# Fitting a minibinder to a bacterial DUF7678 protein

The starting design is a helical minibinder of 65 residues that lays its third helix across the strands of its target, a bacterial DUF7678 domain-containing protein.

Target sequence: MPEHTITTDCVWRNWLGGTVDSLPFAAKICDINSPDGIDNGRVLKLFLYTEDGEQELAAYERGWSIYPTGKQEASMDALIAYCATLPPADDWHIQAGGENPTLC

Starting design: SEEVEELKKELKALMKKVVKNGKFTEEDEKTLEEIREKHKGIDDDDFYRLLIAAFVKMMLLRKNQ

The predicted pose of the binder on its target:
Amino acid sequence: MPEHTITTDCVWRNWLGGTVDSLPFAAKICDINSPDGIDNGRVLKLFLYTEDGEQELAAYERGWSIYPTGKQEASMDALIAYCATLPPADDWHIQAGGENPTLC
Amino acid sequence: SEEVEELKKELKALMKKVVKNGKFTEEDEKTLEEIREKHKGIDDDDFYRLLIAAFVKMMLLRKNQ
């Protein structure tokens, strides 16, 4: 199976930030599946960036405005799947030490 | 837009300090509140997206040293 590396570096409310395969990401995640989410799933908004963080490789917000290609699509798919495994956002904040921005 | 670019710069500067210090202090919280108040015209989703992006970028720069 392809191996992907995902880090979780920060959380704010129901937003999650980190890297997937060294690519920075920001994702807004619903506690349950939603018709507004990617593939009616839990990821409501998704932004994937180049390694230097300067350009968007993927952007989903009520639809795709930038869709990734090649290896970046595989990284994004792994990220979406990972996000679907997460507990509700309140549990992130308890583990990460509260409601304010938290370094992970 | 020009406001979004200004916000990005302000968030980068704040996150650079947070990453360098390894924590988010009360002074940093006040700075973040001031930035949020300054840019109330930008909705919460755009604000938090840009905040997270700034943080992750600063973390990557630190790790690459």
């Amino acid at each position: 199976m392809p191996e992907h590396t995902i880090t979780t570096d920060c959380v704010w409310r129901n937003w999650l930030g980190g890297t997937v395969d060294s690519l920075p990401f920001a994702a807004k995640i619903c506690d349950i599946n939603s018709p507004d989410g990617i593939d009616n799933g839990r990821v409501l908004k998704l932004f994937l960036y180049t390694e230097d963080g300067e350009q968007e490789l993927a952007a989903y917000e009520r639809g795709w405005s930038i869709y990734p290609t090649g290896k970046q699509e595989a990284s994004m798919d792994a990220l979406i799947a990972y996000c679907a495994t997460l507990p509700p956002a309140d549990d992130w904040h308890i583990q990460a030490g509260g409601e304010n921005p938290t370094l992970c | 837009s020009e406001e979004v670019e200004e916000l990005k710069k302000e968030l980068k500067a704040l996150m650079k300090k947070v990453v360098k210090n390894g924590k988010f202090t009360e002074e940093d919280e006040k700075t973040l509140e001031e930035i949020r108040e300054k840019h109330k015209g930008i909705d919460d989703d755009d604000f938090y997206r840009l905040l997270i992006a700034a943080f992750v970028k600063m973390m990557l720069l630190r790790k690459n040293q």

At one end of that helix, the binder's Asp45 forms salt bridges with target Lys28 and Lys45. In the middle, binder Tyr48 and Ile52 rest against target Trp12 and Trp15, and farther along, binder Val56 and Leu60 meet target Pro24.

All structures here are predicted, and every change in binding is a computational model's estimate, not a measurement. Each candidate is compared with the parent sequence, meaning the best design so far.

## Along the third helix

Y48E+K57L is expected to bind about as well as the parent sequence. Binder Glu48 gives up the tyrosine's contacts with target Trp12 and Arg13 for a hydrogen bond to Trp15 and salt bridges with Lys28 and Lys45. The binder shifts, its Asp45 loses target Lys28, and its Leu57 cannot keep the lysine's bridge to target Glu54. Gains and losses may cancel, and neither change is kept.

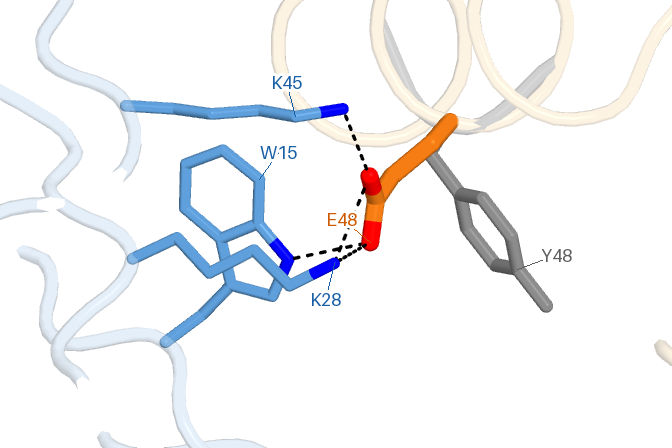
Y48E near target Trp15, Lys28 and Lys45, with the old binder laid onto the new pose, the old side chain gray, the new one orange and target residues blue. Here and below, any dashes link polar atoms that lie close in one sampled model; the discussion ignores those that don't recur across predictions.

With A53I, the design is expected to be a far stronger binder. The binder's small Ala53 only grazes target Tyr49, whereas isoleucine nestles against Phe25, Ala26 and Tyr49. The larger, branched side chain probably fills hydrophobic space that alanine leaves empty. Nearby, binder Arg49 gains a hydrogen bond to target Tyr49. This becomes the parent sequence.

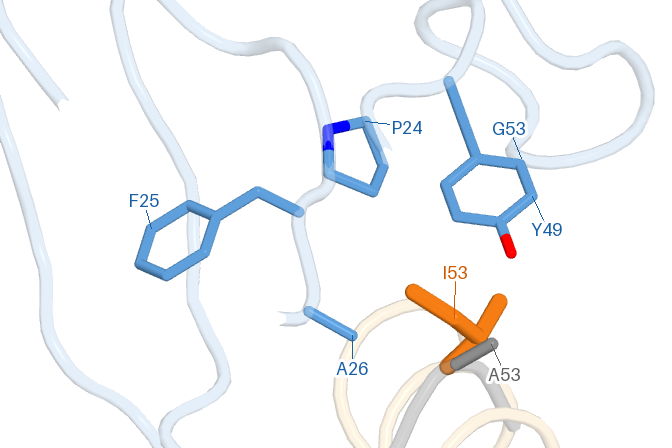
A53I among target Pro24, Phe25, Ala26, Tyr49 and Gly53.

## The binder's loop

G22M+F24T leaves predicted binding about level. Binder Met22 finds no lasting partner, and Thr24 merely brushes target Leu103, where phenylalanine lay against Asn100 and Pro101. Binder Phe55 picks up target Pro101, which may compensate. The parent sequence stays.

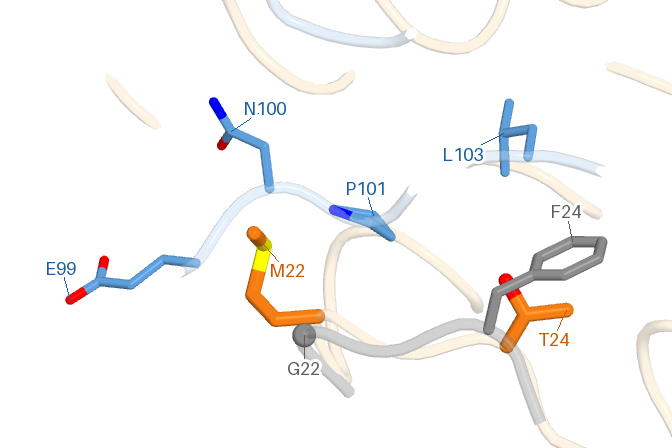
G22M+F24T beside target Glu99, Asn100, Pro101 and Leu103.

## Around the target's tryptophans

E29K+T31E+R49K+K57L is expected to be a stronger binder. Binder Lys49 keeps arginine's packing against target Trp15 and Phe47 and its salt bridge with Glu56, but loses the hydrogen bond to Tyr49. Binder Leu57 stays on target Gly53 without the bridge to Glu54. In the binder's second helix, Lys29 loosens the contact with target Asn100, and position 31 remains off the interface. These contacts do not explain the gain, and no single change can take credit. All four carry forward.

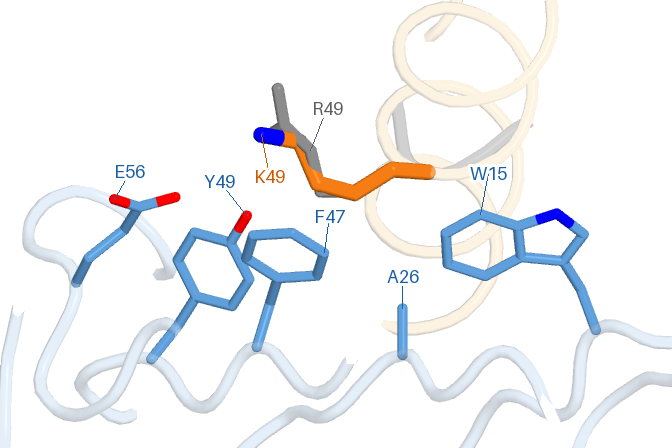
R49K with target Trp15, Ala26, Phe47, Tyr49 and Glu56.

A stronger binder is also expected from D44K+Y48V. Binder Val48 still touches target Trp12 and Trp15 but lets go of Arg13. Binder Lys44 lies against target Trp12, where aspartate had no steady contact. Lysine's long hydrocarbon stem may suit the tryptophan ring enough to offset the like charge of target Arg13, though the two changes are not tested separately. Both join the parent sequence.

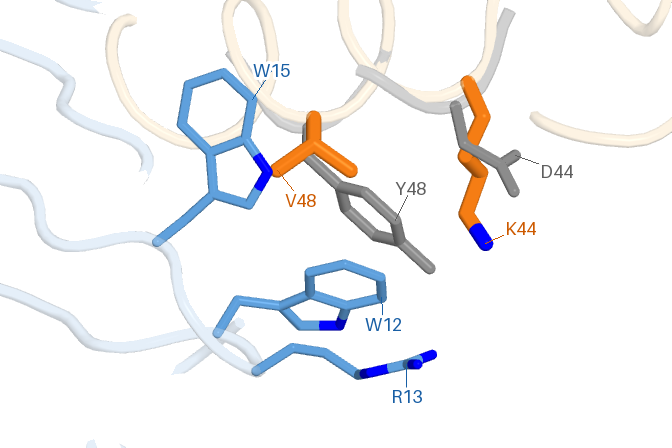
D44K+Y48V beside target Trp12, Arg13 and Trp15.

Reverting one residue with K49R makes little difference to expected binding. The binder's arginine regains its hydrogen bond to target Tyr49 and retains the contacts with Trp15, Phe47 and Glu56. Either long, positive side chain seems able to cross the aromatic rings and reach the acid. Lysine stays.

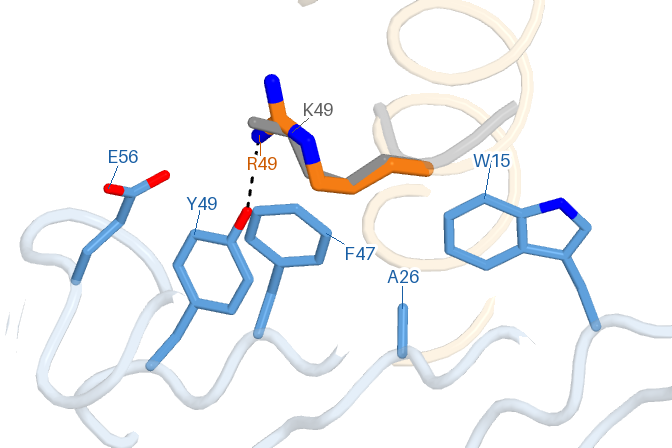
K49R with target Trp15, Phe47, Tyr49 and Glu56.

## The patch at target Cys10 and Leu103

M15I+D45S+F55S+M59R is expected to be a far weaker binder. The model cannot place this candidate reliably, so its new contacts are unknown. In the parent sequence, binder Asp45 pairs with target Lys28 and Lys45, binder Phe55 covers target Asp9, Cys10 and Leu103, and binder Met15 also meets that leucine. Serine supplies neither a charge nor a broad nonpolar surface, which may contribute, but the blame cannot be divided among the changes. All are dropped.

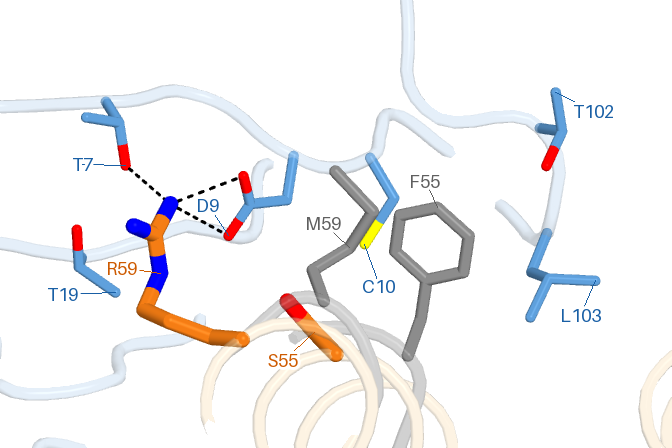
F55S+M59R with target Thr7, Asp9, Cys10, Thr19, Thr102 and Leu103.

For M15I+F55G, the prediction is a weaker binder. Binder Ile15 still reaches target Leu103, but Gly55 makes only glancing contact with target Cys10 and Cys104. Losing the ring is a plausible cause, as is glycine's tendency to loosen a helix, although Ile15 may share the cost. The pair is discarded.

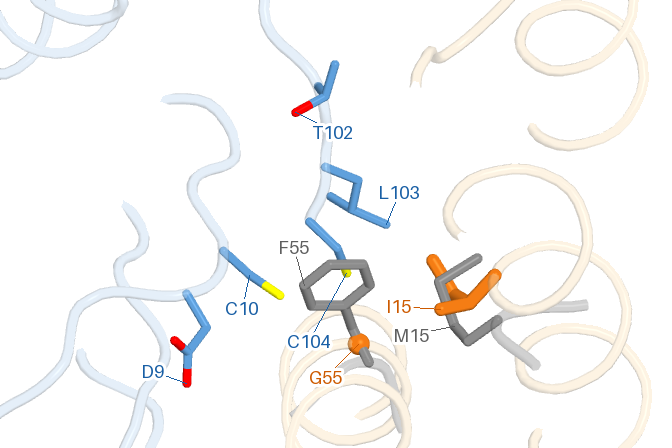
M15I+F55G near target Asp9, Cys10, Leu103 and Cys104.

F55L is expected to be a comparable binder. The binder's leucine holds target Cys10 and Leu103 while losing Asp9, which suggests that this patch does not need an aromatic ring. The parent sequence keeps Phe55.

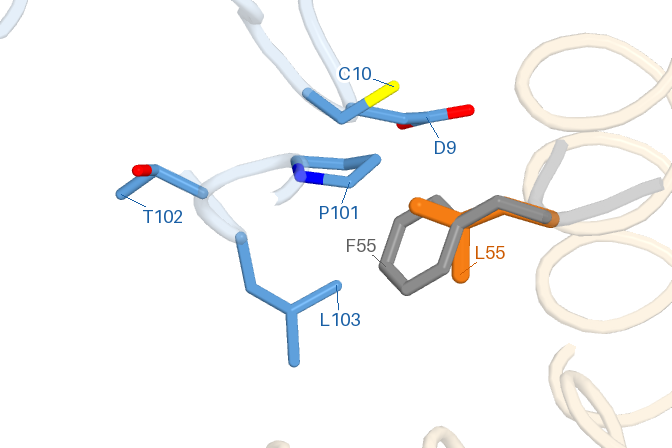
F55L with target Asp9, Cys10, Pro101 and Leu103.

Predicted binding holds steady with K63H. Binder Lys63 only skims target Asp9, and histidine makes no lasting contact, so there seems little to lose. The change is not adopted.

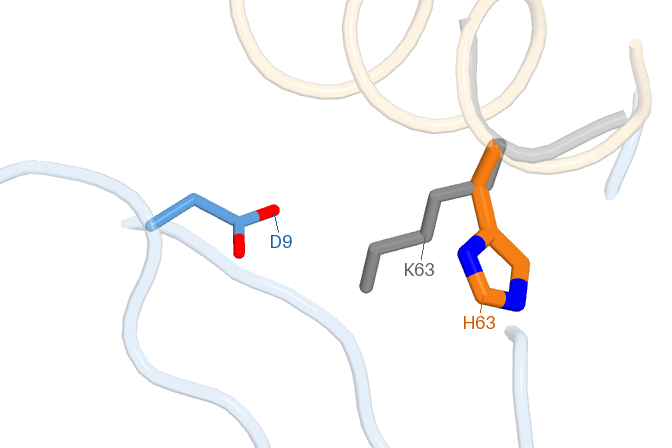
K63H near target Asp9.

F55M is expected to match the parent sequence as a binder. Methionine retains target Cys10 and Leu103 and trades Asp9 for Pro101, while binder Met59 settles against target Asp9. A flexible hydrophobic side chain apparently serves as well as the ring, and Phe55 remains.

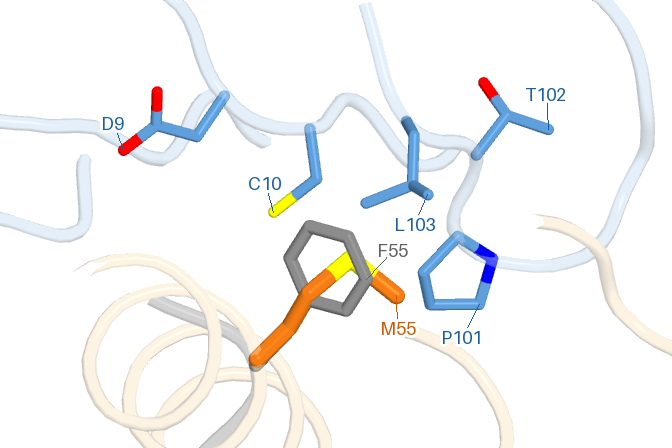
F55M with target Asp9, Cys10, Pro101 and Leu103.

M15Y is expected to make a weaker binder. Both methionine and tyrosine reach from the binder's first helix to target Leu103, so the contacts do not explain the loss. Perhaps the rigid ring fits less comfortably than a flexible chain. Met15 is retained.

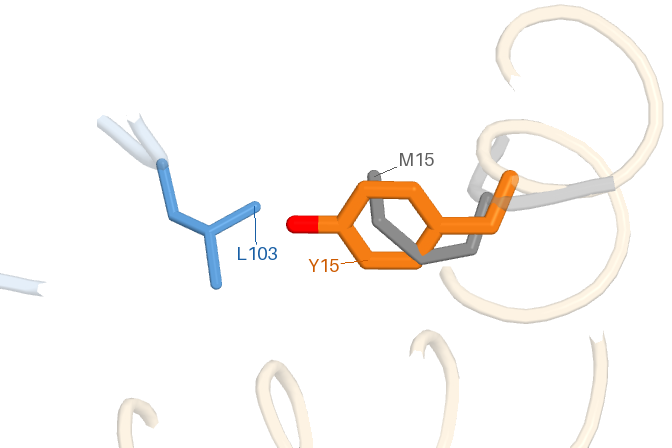
M15Y beside target Leu103.

## The central strands and their charged rim

F24Y+D46N+K49R+L57V is predicted to be neither a stronger nor a weaker binder. Binder Asn46 removes a negative charge close to target Glu61, and binder Arg49 restores the hydrogen bond to target Tyr49. The binder's Tyr24 leans on target Pro101 and Leu103, where phenylalanine made only light contacts, and its position 57 moves from target Gly53 to Asp52. Several of these look helpful, yet together they bring no clear benefit, and none is kept.

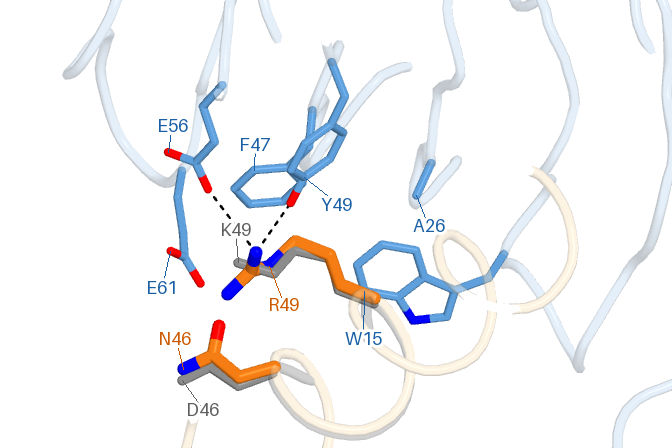
D46N+K49R with target Trp15, Phe47, Tyr49, Glu56 and Glu61.

A far weaker binder is expected from D45N+I53F. Neutral Asn45 on the binder hydrogen-bonds to target Lys28 but forfeits the salt bridges to Lys28 and Lys45. Binder Phe53 keeps isoleucine's partners and adds target Phe47. The lost charge, crowding by the ring, or both could be responsible. The parent sequence stands.

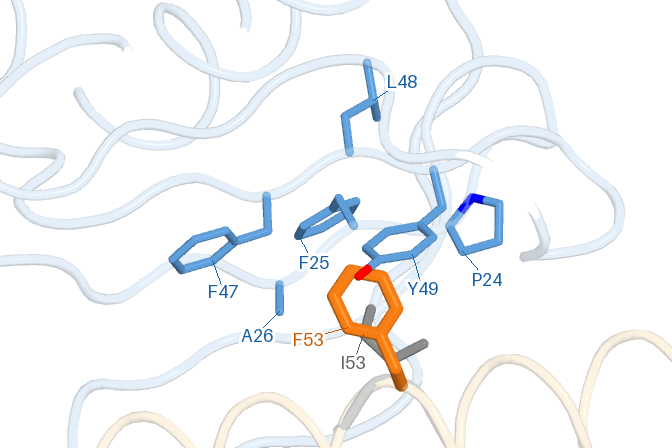
I53F among target Pro24, Phe25, Ala26, Phe47 and Tyr49.

M15I+E31T+K44D+A54F is expected to be a weaker binder. Here binder Ile15 loses target Leu103, and binder Asp44 exchanges packing against target Trp12 for a salt bridge with Arg13. The binder's Thr31 and Phe54 have no steady partners on the target, and its Ile53 slips off target Pro24. Lost packing may outweigh the new charge pair, and the candidate is set aside.

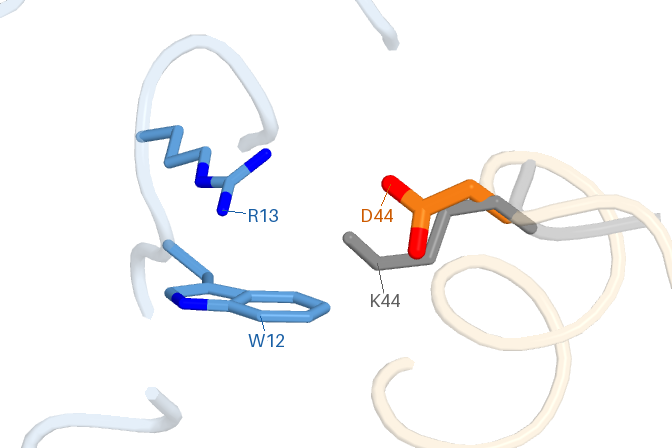
K44D beside target Trp12 and Arg13.

With K20E+K49R, expected binding is essentially unchanged. Binder position 20 stays off the interface with either charge, and binder Arg49 again adds its hydrogen bond to target Tyr49 without evident reward. Neither change carries forward.

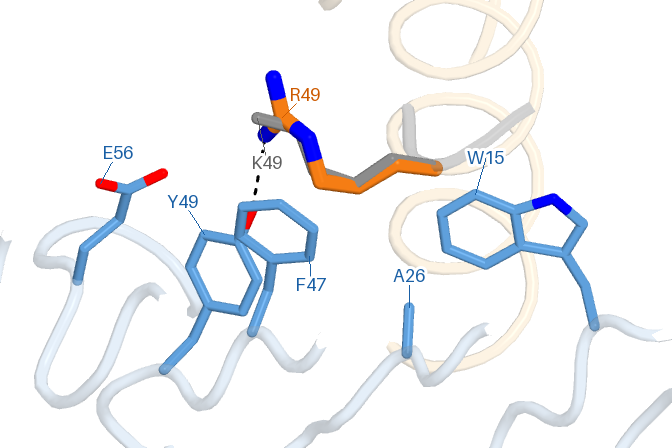
K49R near target Trp15, Ala26, Phe47, Tyr49 and Glu56.

## The whole interface

The best design carries E29K+T31E+D44K+Y48V+R49K+A53I+K57L. Its interface is predicted with confidence, and it is expected to be a far stronger binder than the starting design.

Final design: SEEVEELKKELKALMKKVVKNGKFTEEDKKELEEIREKHKGIDKDDFVKLLIIAFVLMMLLRKNQ

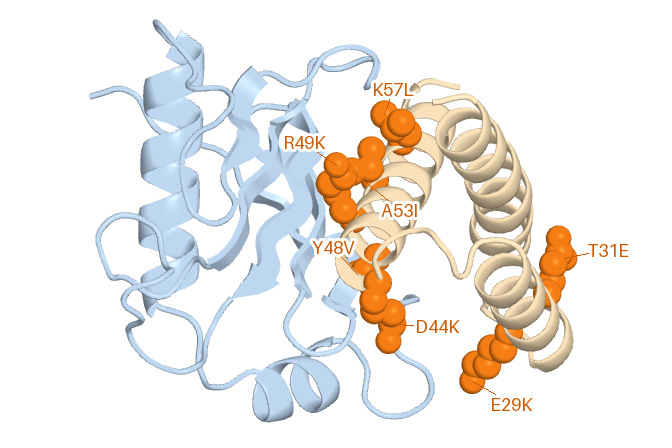
The whole final complex, with the target pale blue, the binder pale orange and side chains that differ from the start as orange spheres.

The predictions favor a helix that presents a hydrophobic face to the target's strands. The clearest preference is for isoleucine over alanine at binder position 53, against target Phe25, Ala26 and Tyr49. Binder Val48, Ile52, Val56 and Leu60 extend that face, though the latter three are never varied. Beside target Leu103, the predictions favor a sizeable nonpolar residue at binder position 55, whether phenylalanine, leucine or methionine, and methionine at position 15.

Around this core, the favored binder has aspartate at 45 for target Lys28 and Lys45, and lysine or arginine at 49 for target Glu56. Its Lys44 and Val48 are supported as a pair. The predictions argue against tyrosine at binder position 15, and against combinations that shrink position 55 to glycine or serine, neutralize Asp45, or enlarge Ile53 to phenylalanine, although the separate costs within those combinations remain unknown.